# Antibody edits against a transposase helix-turn-helix protein

The target is the transposase helix-turn-helix domain-containing protein from Cyanophyceae.

Target sequence: MKSYTWAYIQKYSKQTKRLLGIDYQQLKQLIALGKLLNQNNKEKIEKTKTRINQSGSGNHPKLSEEEQIILMLIYLRHNVSFQFLGLVFQVSESTAHNIFTYLAKTF

Starting Fv, with heavy (HC) and light (LC) chains each numbered sequentially: VH: QVQLVQSGAEVKKPGASVKVSCKASGYTFGLDLFHWVRQAPGQGLEWMGYILLRIGRTKYNEKFKGKATMTSDTSASTAYMELSSLRSDDTAVYYCARREISENYLDYWGQGTTVTVSS VL: DIVMTQSPSTLSASVGDRVTITCKASQSISNKLAWYQQKPGKAPKLLISDASTLASGVPSRFSGSGSGTEFTLTISSLQPDDFATYFCQQSYSQRLTFGQGTKLEIK

Backbone model:
């Protein structure tokens, strides 16, 4: 089951700008961009490894790419602590921090 | 009603460079990807790479790394591709094409730019 | 890279004929296949995305099917405007690859 955050935004898409600082169409485009850039990062990693690594997806992350983008936007929009984000997204504070750091570097 | 208009045909000598442009119109947000695809005379389509127009991020087909350089000018809504050290086998029609950000297919194409390399 | 192989390379047919063009992928690409039409001296035009979804403005005599590694483009009743070269393209990977093309000629 997906996290509440993405499902909530999809259900109440007209509230996206109020909640996240960008509208729903912009959010969808940002998610698509994040997926593309993340796939490019994964391809670079696979190119530097031996051929014994699995092609395709690696570990399944705790949060979907959509939820990770939403986490980043909430941080930027509302300037809340990573501990608070951990509570909201049901991940550790360090996981929330790592997600933000990765996305900030990737974007 | 996205439109892609490319620069005109070029005739070049071996060893020269050429810069092809692709101006986009009909949209207000530049998250779309602009792909470059070549077609040698009588041949099929060959993907060269893409650029995200607004942020300048690129991905190249390895075959064309060192040959092609893709850049963009966001204020002019224009993508560029420069081909260096031209050889006769670089003679082709070069297309720019737009990709919707969430998909990997090309829904709008420029008219193509013919580059001819001859002595 | 994912190799796309089309058959036949050239097809001769008459107005009113039903024609079928086949595209094979070197690995499973799910339904992520696009078809393009290209007339002499013109850029390719998108006909079909996701194996079977008609692009806007494409006549209903065009249809696509397939999944995994084998895909077909069918034109149910050829019109004079349909004599062109057709390309498939896998849309599974960001590293796009095209089939070699099928030239549809008037008999």
């Amino acid at each position: 089951m997906k996290s509440y955050t993405w499902a909530y935004i999809q259900k109440y898409s007209k509230q996206t700008k109020r909640l996240l600082g960008i509208d729903y169409q912009q959010l969808k485009q940002l998610i698509a961009l994040g997926k593309l850039l993340n796939q490019n990062n994964k391809e670079k990693i696979e190119k530097t490894k031996t051929r014994i690594n699995q092609s395709g997806s690696g570990n399944h992350p705790k949060l979907s790419e959509e939820e990770q983008i939403i986490l980043m936007l909430i941080y930027l929009r509302h300037n809340v602590s990573f501990q608070f984000l951990g509570l909201v997204f049901q991940v550790s504070e360090s996981t929330a921090h790592n997600i933000f750091t990765y996305l900030a570097k990737t974007f | 009603q996205v439109q892609l208009v490319q620069s005109g045909a070029e005739v070049k000598k071996p060893g020269a460079s050429v810069k092809v442009s692709c101006k986009a119109s009909g949209y207000t947000f530049g998250l779309d990807l602009f792909h470059w695809v070549r077609q040698a005379p009588g041949q099929g389509l060959e993907w060269m790479g893409y650029i995200l127009l607004r942020i300048g991020r690129t991905k190249y087909n390895e075959k064309f790394k060192g040959k092609a350089t893709m850049t963009s000018d966001t204020s002019a809504s224009t993508a560029y591709m420069e081909l260096s050290s031209l050889r006769s086998d670089d003679t082709a029609v070069y297309y720019c094409a737009r990709r919707e950000i969430s998909e990997n297919y090309l829904d709008y194409w420029g008219q193509g730019t013919t580059v001819t390399v001859s002595s | 890279d994912i190799v796309m192989t089309q058959s036949p390379s050239t097809l001769s047919a008459s107005v009113g004929d039903r024609v079928t063009i086949t595209c094979k992928a070197s690995q499973s690409i799910s339904n992520k296949l696009a078809w393009y039409q290209q007339k002499p001296g013109k850029a390719p035009k998108l006909l079909i995305s996701d194996a079977s979804t008609l692009a806007s403005g494409v006549p209903s005599r065009f249809s696509g099917s397939g999944s995994g590694t084998e895909f077909t483009l069918t034109i149910s009743s050829l019109q004079p405007d349909d004599f062109a070269t057709y390309f498939c393209q896998q849309s599974y990977s960001q590293r796009l690859t095209f089939g070699q093309g099928t030239k549809l000629e008037i008999k």

All structures and binding outcomes here are computed predictions, and none has been measured.

## HC L to I at position 33, R to Y at position 57

HC L33, in CDR-H1, rests against target L36, while HC R57, in CDR-H2, hydrogen-bonds to the backbone of target T106. Applied to the starting baseline, these edits are predicted to strongly disfavor binding. The mutant cannot be placed reliably. Altered branching or a lost hydrogen bond could be responsible, but neither edit is isolated.

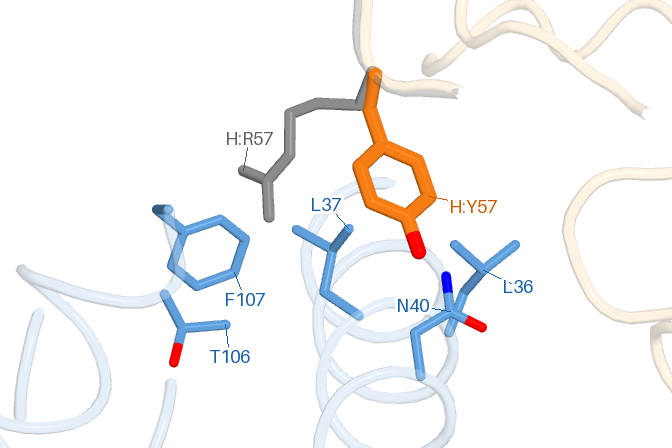
HC R to Y at position 57, overlaid on the baseline pose, with the old side chain gray, the new orange, and target L36, L37, N40, T106 and F107 blue. Only one of the repeated predictions is pictured each time, with dashes for its possible hydrogen bonds; the text goes by what most predictions agree on, which may be fewer bonds.

## HC L to F at position 31

HC L31, in CDR-H1, lies against target Q29. The takeaway for this edit is that predicted binding improves. Phenylalanine contacts both target Q29 and L33, and its broad ring probably fits this helical surface better. The mutant becomes the baseline.

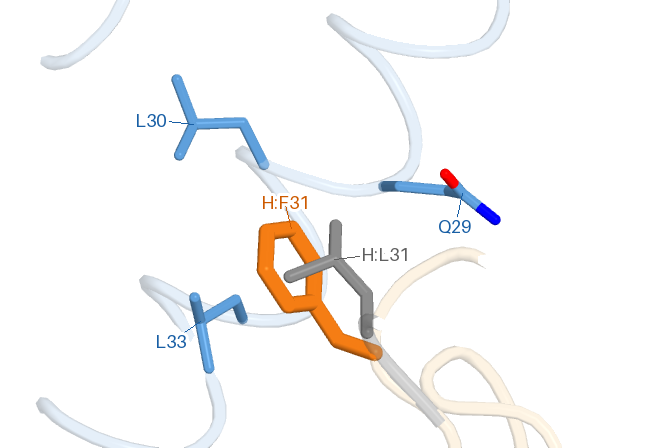
HC L to F at position 31, beside target Q29, L30 and L33.

## HC E to D at position 100

HC E100, in CDR-H3, only grazes target Q29. The complex bearing aspartate is predicted to be looser than the baseline's. The shorter acid also grazes Q29, so the contacts do not explain the loss. Glutamate stays.

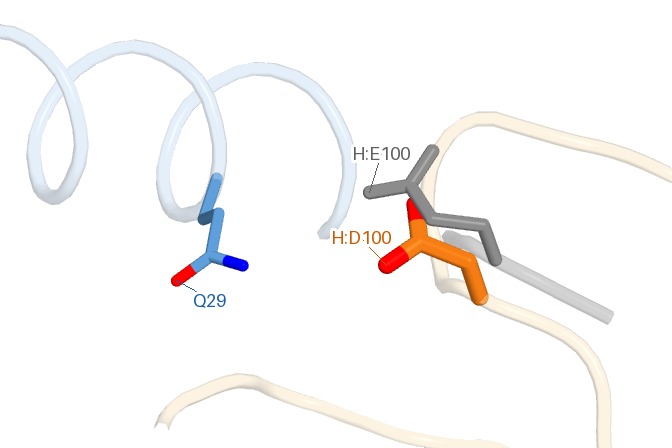
HC E to D at position 100, beside target Q29.

## HC E to D at position 103

HC E103, in CDR-H3, has no persistent target contact. No effect on affinity is expected from shortening it. Aspartate likewise finds no partner and preserves the charge, which probably explains the tie. The baseline is unchanged.

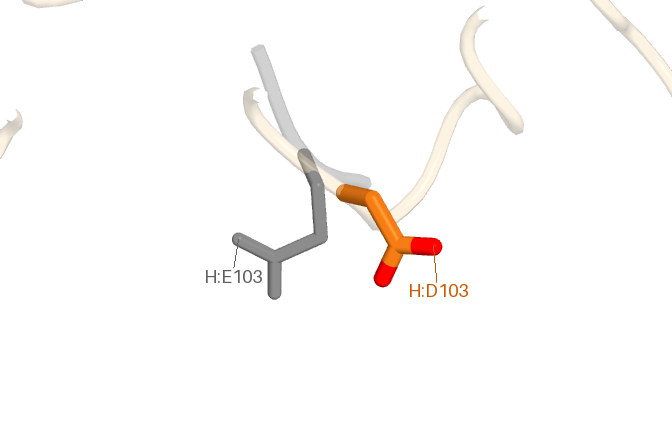
HC E to D at position 103, with no target residue near enough to show.

## HC D to Y at position 32, I to Y at position 55, E to D at position 100

HC D32, in CDR-H1, has no stable target partner. HC I55, in CDR-H2, brushes target L33, and HC E100 brushes target Q29. Per the model, binding after these edits moves upward, and all three enter the baseline.

The pose shifts. HC Y55 lies against target L33 and L37, HC Y32 grazes target Q29, and HC D100 hydrogen-bonds to target Q25 and Q29 while pressing against the latter. HC S102 gains a hydrogen bond to target Q25 and contact with K28. HC F31 trades its packing against target Q29 for a backbone hydrogen bond. Meanwhile, HC Y50 loses its bond to target N40, and HC L52 eases off target L33.

Better hydrophobic cover and the new polar network plausibly outweigh these losses. No single edit earns the credit, and aspartate, unfavorable alone, appears to depend on its setting.

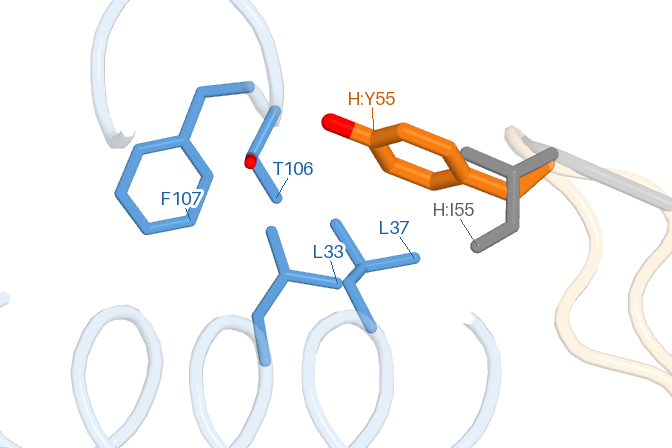
HC I to Y at position 55, with the old binder overlaid on the new pose, beside target L33, L37, T106 and F107.

## HC Y to W at position 55, S to L at position 102

HC Y55 covers target L33 and L37. HC S102, in CDR-H3, hydrogen-bonds to target Q25 and sits against K28 and Q29. The edits are expected to leave the antibody binding far less tightly, and are dropped. No dependable pose emerges. Either larger side chain may crowd the helix, and leucine lacks serine's hydroxyl.

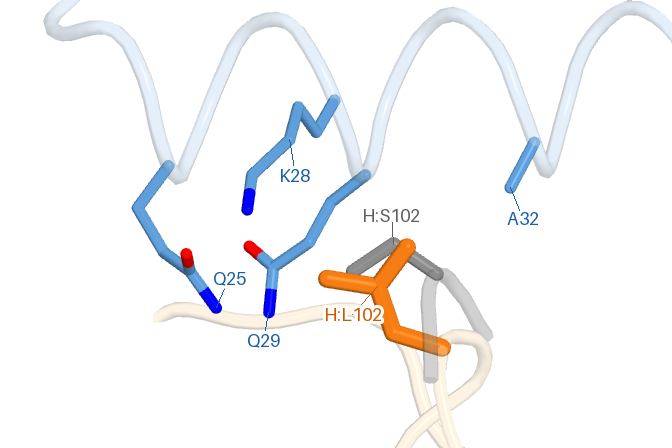
HC S to L at position 102, beside target Q25, K28, Q29 and A32.

## HC Y to L at position 32, E to Q at position 103

HC Y32 skims target Q29, and HC E103 now forms a salt bridge with target K28. Applied to the baseline, the pair strongly disfavors modelled binding and is discarded. The mutant's placement is uncertain. Neutral glutamine cannot keep the ion pair, a plausible cost, although losing the tyrosine may also matter.

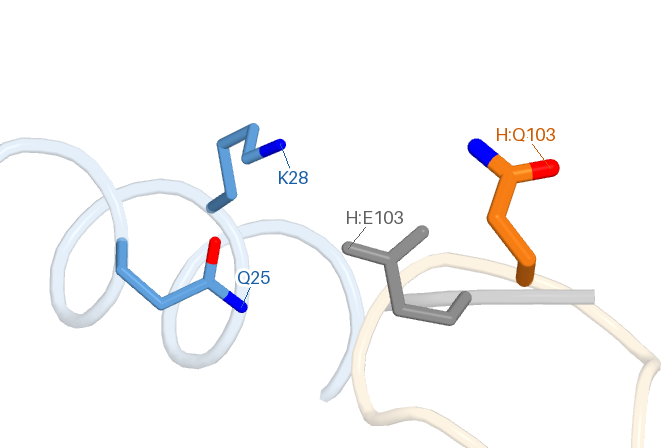
HC E to Q at position 103, overlaid on the baseline pose, beside target Q25 and K28.

## HC F to V at position 31, L to F at position 52

HC F31 contacts target L33 and bonds through its backbone to target Q29. HC L52, in CDR-H2, lightly touches target L33 and L36. The takeaway is that predicted binding deteriorates sharply, so the baseline stands. With no trustworthy pose, the cause is conjectural: valine may leave a gap, or the new ring may lack room.

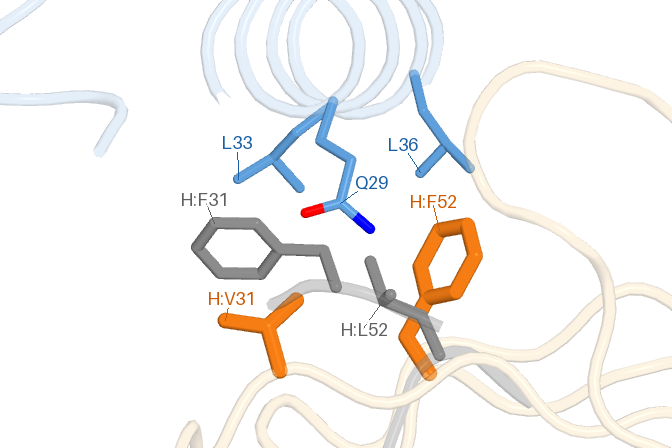
HC F to V at position 31 and L to F at position 52, overlaid on the baseline pose, beside target Q29, L33 and L36.

## HC G to Y at position 30, Y to H at position 32, D to I at position 100

HC G30 and Y32, in CDR-H1, graze target Q29, while HC D100 hydrogen-bonds to target Q25 and Q29. The mutant complex is predicted to be much looser, and the baseline remains. Its geometry is unresolved. Isoleucine cannot replace aspartate's side-chain hydrogen bonds, but the other edits could also disturb their loop.

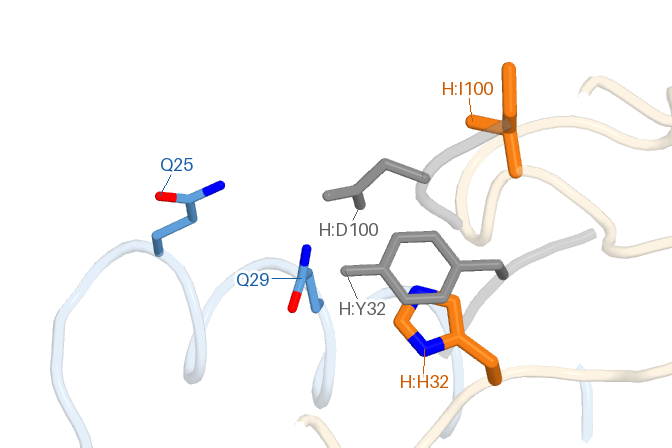
HC D to I at position 100 and Y to H at position 32, beside target Q25 and Q29.

## HC S to V at position 102

HC S102 bonds to target Q25 and nestles against K28 and Q29. The expected effect of valine on affinity is severely detrimental, and no reliable pose is found. This lone edit suggests that the site needs serine's small size, its hydroxyl, or both. Serine stays.

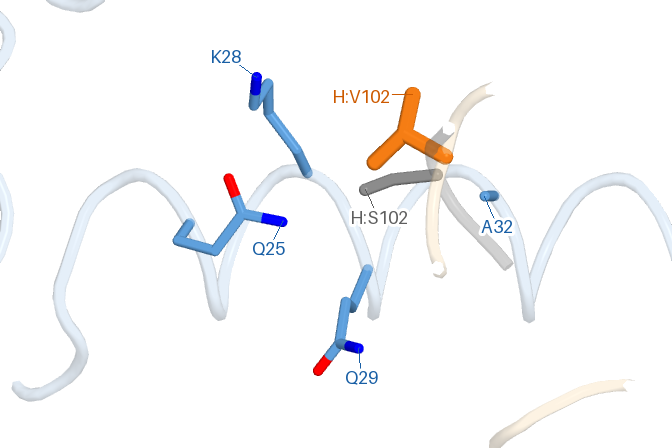
HC S to V at position 102, overlaid on the baseline pose, beside target Q25, K28, Q29 and A32.

## HC R to L at position 57, Y to E at position 105

HC R57 now leans on target L37, while HC Y105, in CDR-H3, has no lasting target contact. Per the model, binding moves upward, and both edits are kept. HC L57 settles against target L36 and N40, while HC E105 remains unengaged. Leucine plausibly suits this leucine-rich stretch, though both edits also make the binder more negative and their contributions cannot be separated.

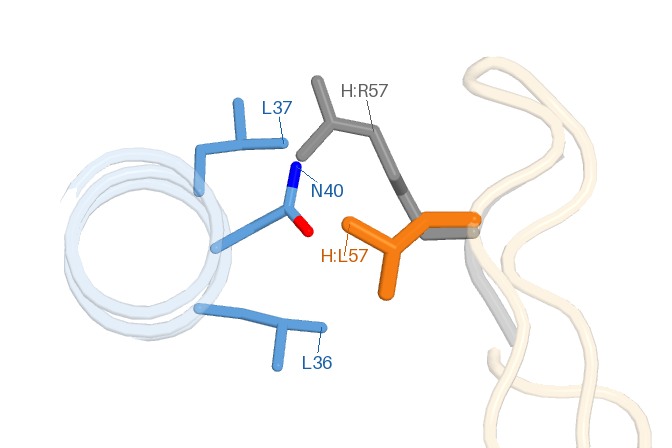
HC R to L at position 57, beside target L36, L37 and N40.

## HC G to E at position 30, I to L at position 101, S to E at position 102

HC G30 skims target Q29, and HC I101, in CDR-H3, fits against target Q29, A32 and L33. HC S102 engages target Q25, K28 and Q29. The edits are predicted to leave the antibody binding much less tightly, and none is kept. No credible pose results. Glutamate may overfill the serine site, consistent with the earlier substitutions there, but the other edits may contribute.

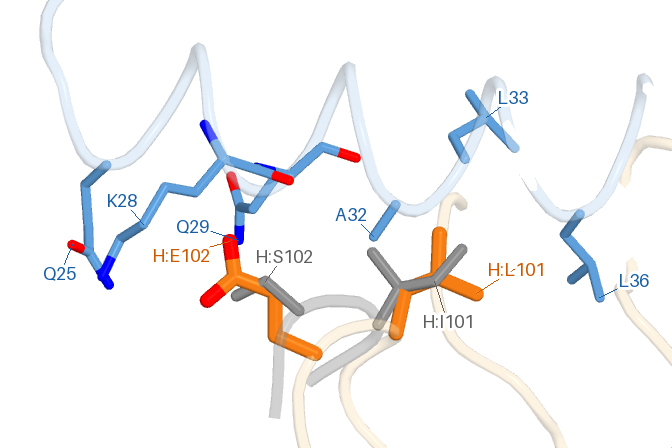
HC S to E at position 102 and I to L at position 101, beside target Q25, K28, Q29, A32, L33 and L36.

## HC R to Q at positions 54 and 99

Neither HC R54, in CDR-H2, nor HC R99, in CDR-H3, consistently touches the target. Applied to the baseline, the edits favor predicted binding and are carried forward. Neither glutamine makes a stable contact, so contacts do not explain the gain. Removing positive charge might ease long-range repulsion from the target's lysines.

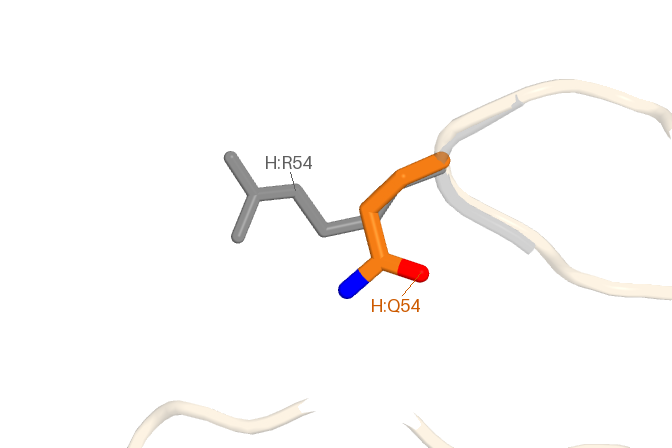
HC R to Q at position 54, with no target residue near enough to show.

## HC F to L at position 31

HC F31 rests on target L33, with its backbone bonded to target Q29. The takeaway for this reversion is that computed binding deteriorates. Leucine keeps the backbone bond and touches both residues, so no lost partner accounts for the result. The flat ring probably gives a better fit, and it stays.

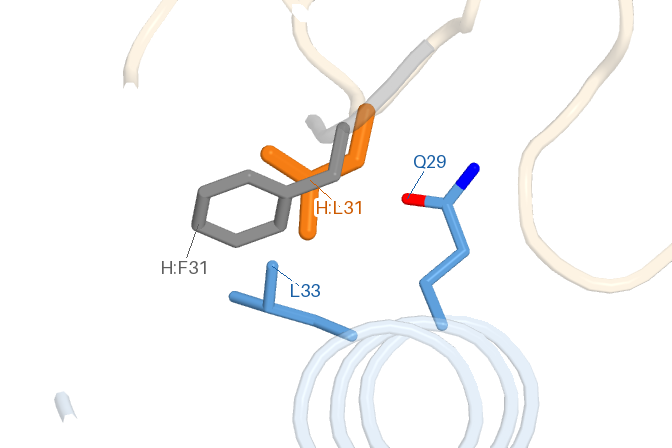
HC F to L at position 31, beside target Q29 and L33.

## HC Y to V at position 55

HC Y55 spans target L33 and L37. The complex bearing valine is predicted to be far looser than the baseline's. HC V55 makes no sustained target contact, and HC D100 loses its packing against target Q29. Valine appears too short to reach the leucines, which may unsettle the neighboring loop too. Tyrosine stays.

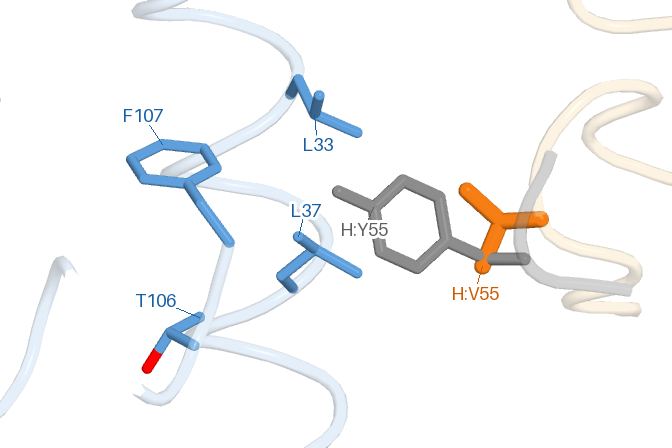
HC Y to V at position 55, beside target L33, L37, T106 and F107.

## The resulting design

The best design is the baseline set by R to Q at HC positions 54 and 99. It carries HC F31, Y32, Q54, Y55, L57, Q99, D100 and E105, with the LC unchanged. Its interface is confidently modelled, and its predicted binding is far better than the starting design's.

Final sequence: VH: QVQLVQSGAEVKKPGASVKVSCKASGYTFGFYLFHWVRQAPGQGLEWMGYILLQYGLTKYNEKFKGKATMTSDTSASTAYMELSSLRSDDTAVYYCARQDISENELDYWGQGTTVTVSS VL: DIVMTQSPSTLSASVGDRVTITCKASQSISNKLAWYQQKPGKAPKLLISDASTLASGVPSRFSGSGSGTEFTLTISSLQPDDFATYFCQQSYSQRLTFGQGTKLEIK

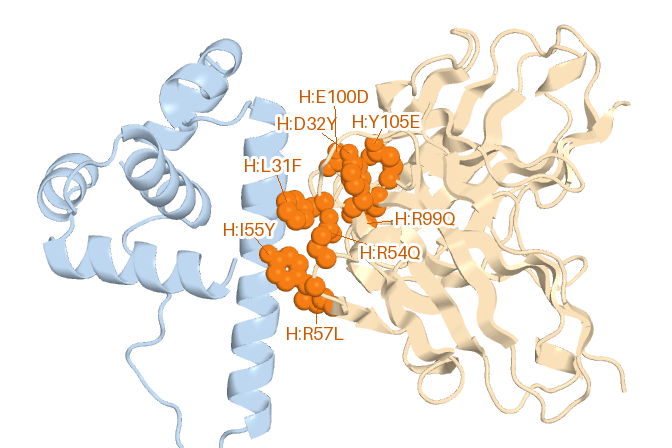
The whole final complex, with the target pale blue, the binder pale orange, and side chains that differ from the start as orange spheres.

## What this target wants

The predictions favor hydrophobic cover for the target's helical L33, L36 and L37: aromatic rings at HC 31 and 55, and aliphatic side chains at HC 57 and 101. Single edits support the two rings most directly.

For target Q25, K28 and Q29, they favor polar partners: aspartate at HC 100 (in company with HC Y32 and Y55), a small hydroxyl at HC 102, and an acid at HC 103. LC Q94 adds a hydrogen bond to target Q39, and less positive charge on the HC may help.

The predictions argue against smaller aliphatic residues at HC 31 and 55 and bulkier ones at HC 102. Less certainly, because those mutants carry several edits, they also discourage removing the acids at HC 100 and 103.